Student: The target is a DUF982 domain-containing protein from Mesorhizobium: MHWFDRVSVREIATGQTRGVNSVEAAIEEMQTWPKVGPKLRAAYPVCYGVVAGEEGFTVEQARAAFVAAAKEAKVLRAE

The starting nanobody, numbered sequentially along its chain, is: QVQLVETGGGLVQPGGSLRLSCTASGFISHGYLDNWVRQAPGKGLEWLSGINELIGRIYYADSVKGRFTISRDNAKNTLYLQMNSLQPDDTAVYFCAKGRILNFLLRISVSSLDYWGQGTQVTVSS

Tutor: All the structures and binding effects here are computed predictions, not laboratory measurements.

Student: What do the binder replacements Gly31→Asn, Glu53→Gln and Arg100→Thr do?

Tutor: The variant ranks far lower, so the starting design remains the incumbent. Binder Glu53 loses the charge that pairs with target Arg41, while Gly31 and Arg100 only graze the target beforehand. No reliable complex emerges, so the cause is uncertain.

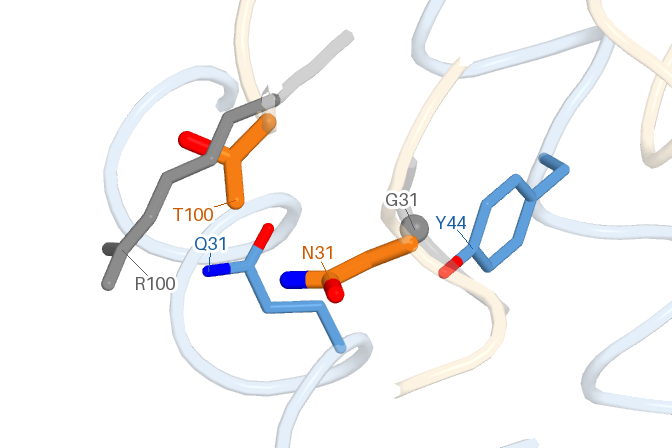
Gly31→Asn and Arg100→Thr are overlaid on the earlier pose, with old side chains gray, new ones orange, and target Gln31 and Tyr44 blue. These views use one predicted model apiece and draw its polar contacts as dashes; some don't hold up in repeat predictions, and the text doesn't count them.

Student: And Ser29→Ala, Gly31→Tyr and Ile101→Val?

Tutor: Far lower, with no dependable placement. Alanine lacks the hydroxyl that Ser29 offers target Gln31's backbone, valine shortens a side chain resting on target Tyr44, and tyrosine may not fit where glycine sits.

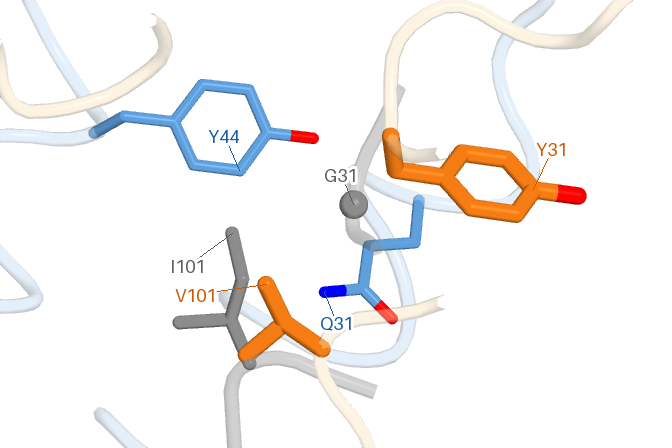
Ile101→Val and Gly31→Tyr appear beside target Gln31 and Tyr44.

Student: What about Leu54→Gly, Arg57→Ile and Leu105→Phe?

Tutor: They rank far lower and leave the docking uncertain. Glycine removes the CDR2 leucine lying against target Val36, Arg41 and Tyr44, and isoleucine cannot keep Arg57's salt bridge to target Glu54.

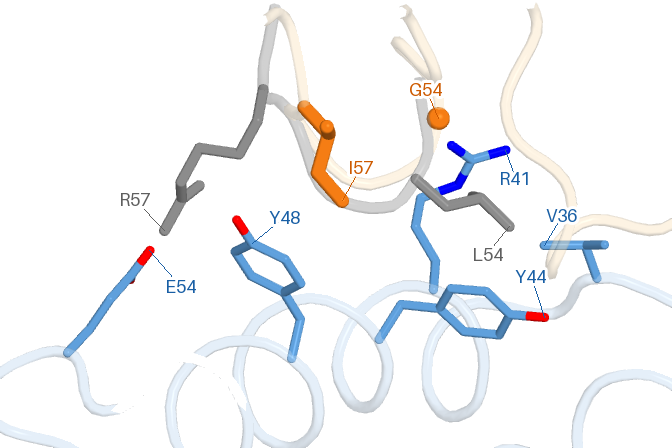
Leu54→Gly and Arg57→Ile are overlaid on the earlier pose near target Val36, Arg41, Tyr44 and Glu54.

Student: How do Leu54→Asp, Ile55→Val and Tyr59→Arg fare?

Tutor: They rank lower. Aspartate keeps only target Tyr44 among Leu54's partners, suggesting that charge suits this greasy patch poorly. Arg59 hydrogen-bonds to target Tyr48 without tyrosine's packing, and binder Glu53 loses its salt bridge.

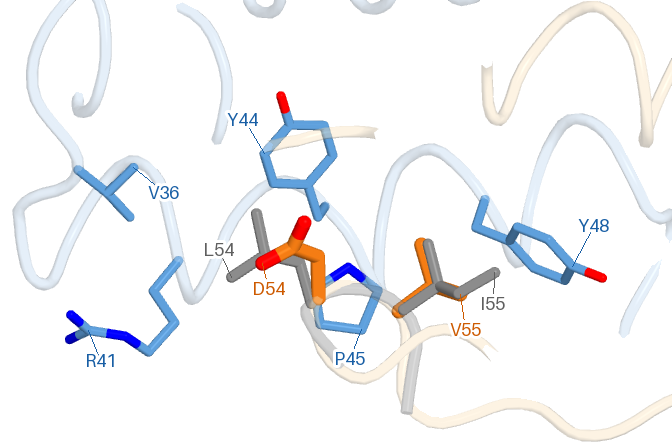
Leu54→Asp and Ile55→Val are shown with target Val36, Arg41, Tyr44 and Tyr48.

Student: And His30→Asn, Arg107→Gly and Leu113→Met?

Tutor: This round ranks lower. In CDR1, His30 touches target Gln31, Val36 and Tyr44, hydrogen-bonding to Tyr44 and the Trp33 backbone. The smaller asparagine holds only Tyr44. It is the likeliest cause, since the other replaced positions make no lasting contact.

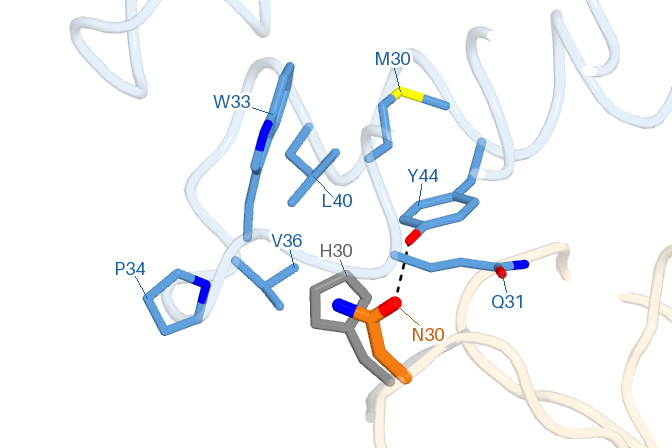
His30→Asn is shown among target Gln31, Trp33, Val36 and Tyr44.

Student: What if His30→Asn comes with Glu53→Asp and Arg57→Lys?

Tutor: That also ranks lower. Lysine preserves the salt bridge to target Glu54, but aspartate loses target Arg41, perhaps for lack of reach. Asn30 again misses the target's Trp33 backbone.

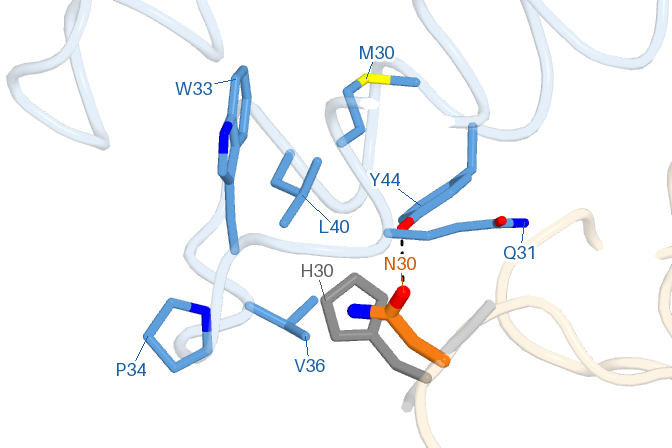
His30→Asn appears with target Trp33, Val36 and Tyr44.

Student: How about His30→Thr, Leu54→Gly and Arg57→Asn?

Tutor: The design ranks far lower, without a trustworthy pose. Both binder side chains covering target Val36 shrink or vanish, and position 57 loses its charge, plausibly removing too much support at once.

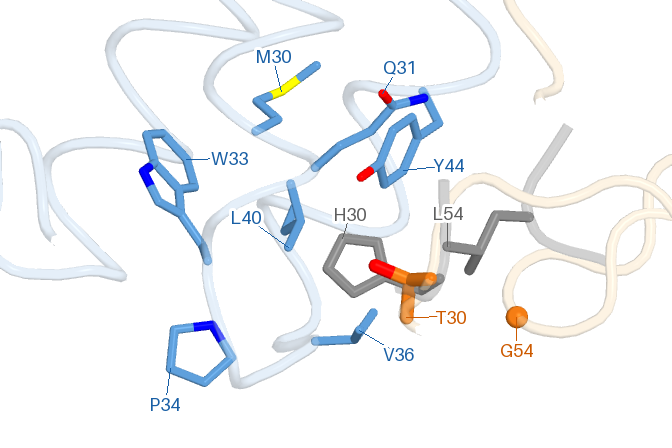
His30→Thr and Leu54→Gly are drawn near target Trp33, Val36 and Tyr44.

Student: And Glu53→Gln, Leu54→Lys and Tyr59→Arg?

Tutor: Far lower, and the binder finds no convincing position. Neutralizing Glu53 while adding lysine beside target Arg41 could turn attraction into repulsion.

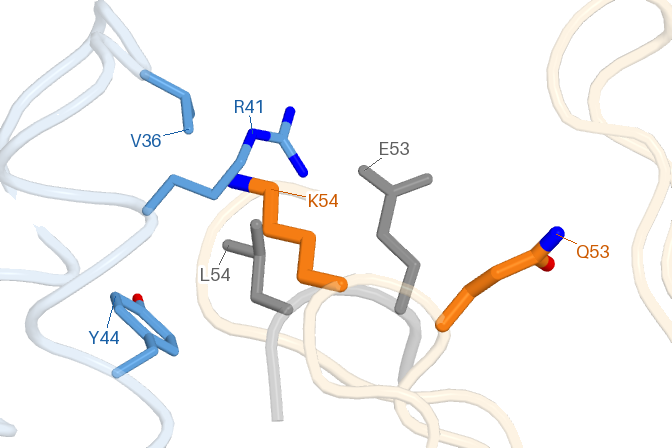
Leu54→Lys and Glu53→Gln are overlaid on the earlier pose beside target Val36, Arg41 and Tyr44.

Student: What comes of Ser29→Gly, Gly31→Ala and Leu54→Val?

Tutor: They rank far lower, leaving the starting design in place. Without a reliable complex, the missing serine hydroxyl, the added methyl at 31 and valine's shorter reach all remain suspects.

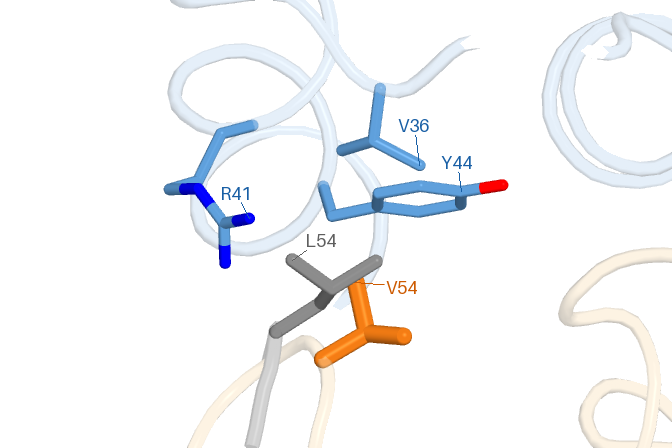
Leu54→Val is shown against target Val36, Arg41 and Tyr44.

Student: And Arg100→Lys, Ile101→Leu and Leu113→Met?

Tutor: This ranks higher, and all three CDR3 replacements enter the new incumbent. Position 101 shifts its packing from target Tyr44 to Tyr48, while Lys100 only brushes target Gln31 and Met113 has no stable partner. Binder Ile55 gains target Pro45, and binder Leu102 gains target Val51. That nonpolar contact may outweigh the loss of Glu53's salt bridge, though no single replacement can take the credit.

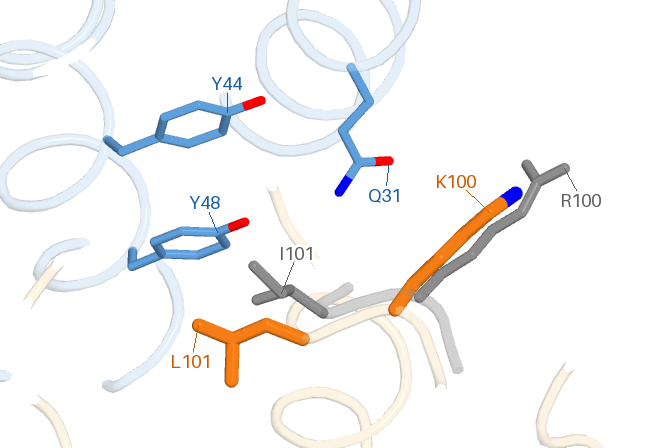
Ile101→Leu and Arg100→Lys appear with target Gln31, Tyr44 and Tyr48.

Student: What do Asn52→Ile, Ile55→Val and Ile108→Ala do?

Tutor: They rank far lower than the new incumbent. Ile52 gains contact with target Tyr48, Val55 keeps isoleucine's partners, and position 108 has no steady contact either way. The contacts don't explain this drop.

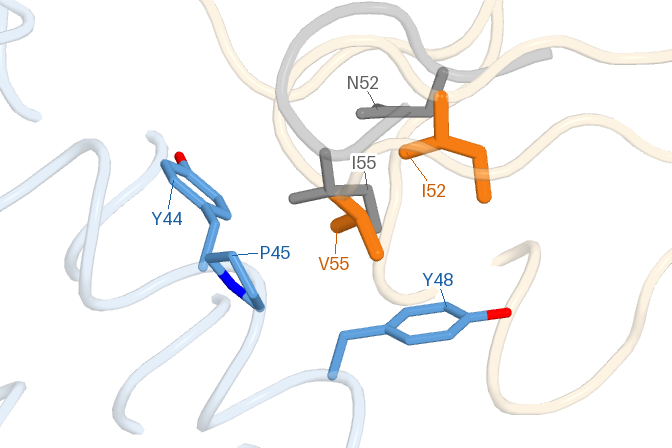
Ile55→Val and Asn52→Ile are drawn beside target Tyr44, Pro45 and Tyr48.

Student: How about His30→Asn, Ile55→Val and Lys100→Arg?

Tutor: The result ranks far lower. Asn30 hydrogen-bonds to the target backbone at Met30 and Trp33, but Val55 loses target Tyr44 and Pro45, and binder Leu102 leaves target Val51. New contacts with the target's tyrosines apparently fail to compensate.

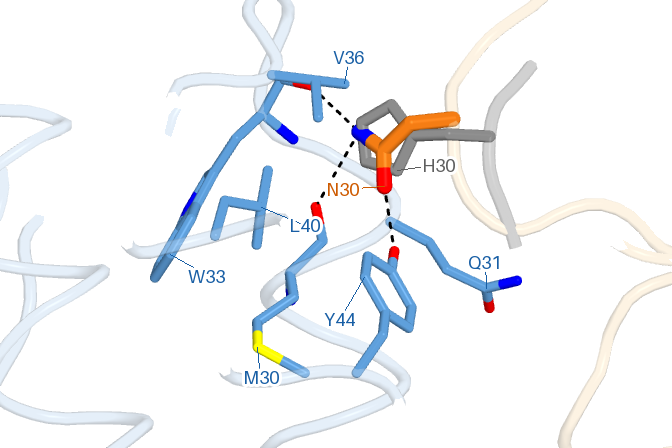
His30→Asn is shown with target Met30, Trp33, Val36 and Tyr44.

Student: And Gly31→Phe, Leu101→Val and Leu102→Tyr?

Tutor: Far lower, with no credible docking. In the incumbent, Gly31's backbone hydrogen-bonds to target Gln31, and Leu102 nestles against target Glu24, Ile27 and Val51. Aromatic rings may crowd both places, while Val101 may fall short of target Tyr48.

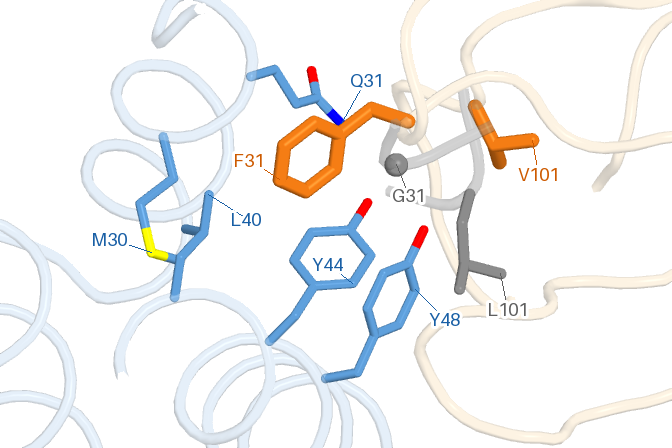
Gly31→Phe and Leu101→Val appear near target Gln31, Tyr44 and Tyr48.

Student: What happens with His30→Trp, Ile55→Tyr and Leu101→Asn?

Tutor: This round ranks far lower, and its pose is unresolved. Larger rings might overfill the spaces around target Tyr44, and asparagine puts a polar amide where leucine meets target Tyr48.

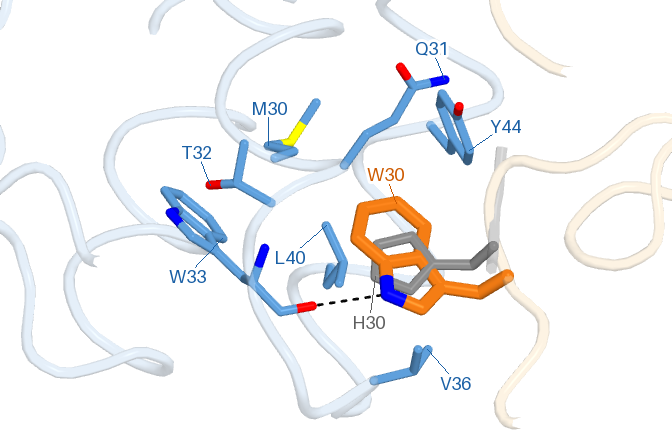
His30→Trp is drawn among target Trp33, Val36, Leu40 and Tyr44.

Student: And Ile55→Leu, Arg57→Ala and Leu105→Phe?

Tutor: The variant ranks higher and becomes the incumbent, with all three carried forward. Leu55 keeps target Tyr44, Pro45 and Tyr48, Phe105 holds Tyr48 while trading target Val51 for Ala52, and Ala57 gives up the salt bridge to target Glu54.

Target Tyr44 also gains packing from binder Leu101 and hydrogen bonds from the backbones of His30 and Gly31, the latter leaving target Gln31. Closer seating around that tyrosine may explain the rise. Phe105 also appears in round three, which suggests its companions drive that drop.

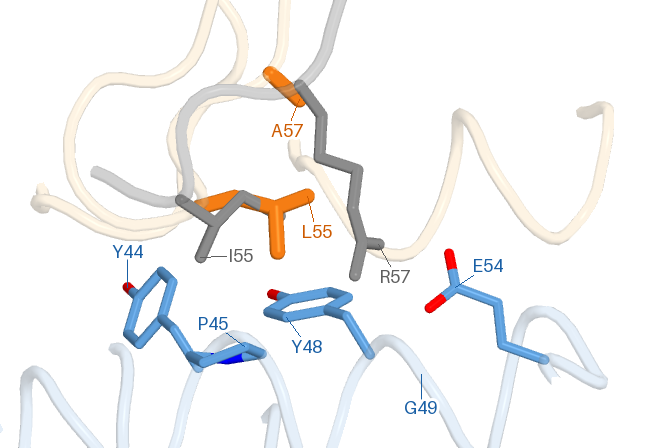
Ile55→Leu and Arg57→Ala are shown with target Tyr44, Pro45, Tyr48 and Glu54.

Student: How do His30→Asn, Ala57→Arg and Phe105→Leu fare?

Tutor: They rank far lower. Arg57's salt bridge returns, but Asn30 lacks histidine's contacts with target Trp33 and Leu40, and binder Gly31 and Leu101 let go of target Tyr44. The charge pair seems a poor exchange for that fit.

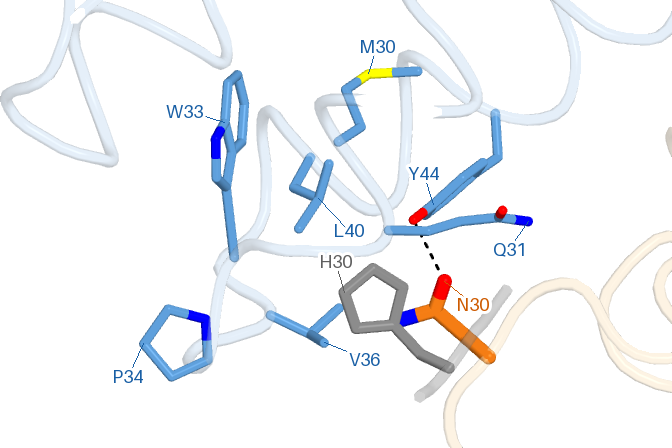
His30→Asn appears beside target Trp33, Val36, Leu40 and Tyr44.

Student: And His30→Asn, Leu55→Val and Phe105→Leu?

Tutor: Far lower again. Val55 and Leu105 retain their positions' partners, but Asn30 merely rests on target Tyr44. Binder Ser29 and Gly31 lose their hydrogen bonds and Leu54 loses target Val36, pointing to a loosening around CDR1.

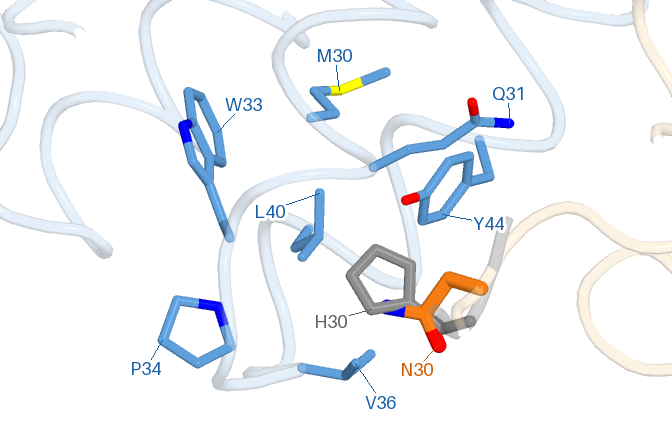
His30→Asn is shown near target Gln31, Trp33, Val36 and Tyr44.

Student: Which design is best overall?

Tutor: The incumbent from round fifteen, carrying Ile55→Leu, Arg57→Ala, Arg100→Lys, Ile101→Leu, Leu105→Phe and Leu113→Met. It ranks far higher than the start, with moderate confidence in its predicted interface. Its sequence is: QVQLVETGGGLVQPGGSLRLSCTASGFISHGYLDNWVRQAPGKGLEWLSGINELLGAIYYADSVKGRFTISRDNAKNTLYLQMNSLQPDDTAVYFCAKGKLLNFFLRISVSSMDYWGQGTQVTVSS

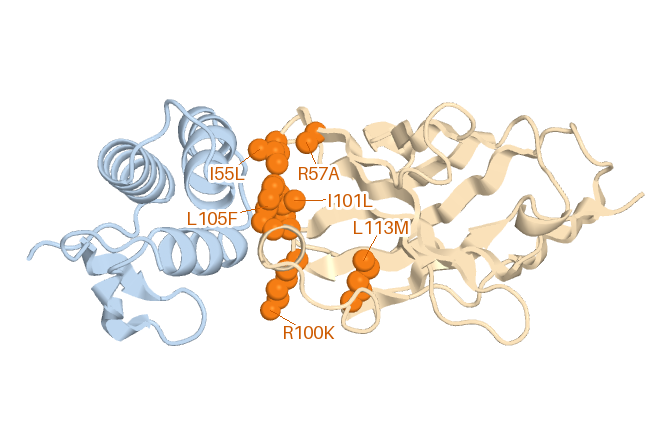
The final complex shows the target in pale blue and the binder in pale orange, with side chains changed from the start as orange spheres.

Student: What does this target want from a binder?

Tutor: The predictions favor nonpolar coverage of the target helix bearing Tyr44 and Tyr48, here from binder leucines at 54, 55 and 101 and phenylalanine at 105. Leu102 extends that coverage to target Ile27 and Val51. In CDR1 they favor Ser29's hydroxyl, a tiny Gly31 and His30, whose ring combines packing with hydrogen bonding.

Salt bridges appear more negotiable. Binder Glu53 pairs with target Arg41 in the final design, yet each improving round loses a charge pair.

The predictions disfavor designs that replace His30, enlarge Gly31, shorten or charge Leu54, or put valine at 55. Because replacements always come in groups, these are recurring patterns rather than isolated effects.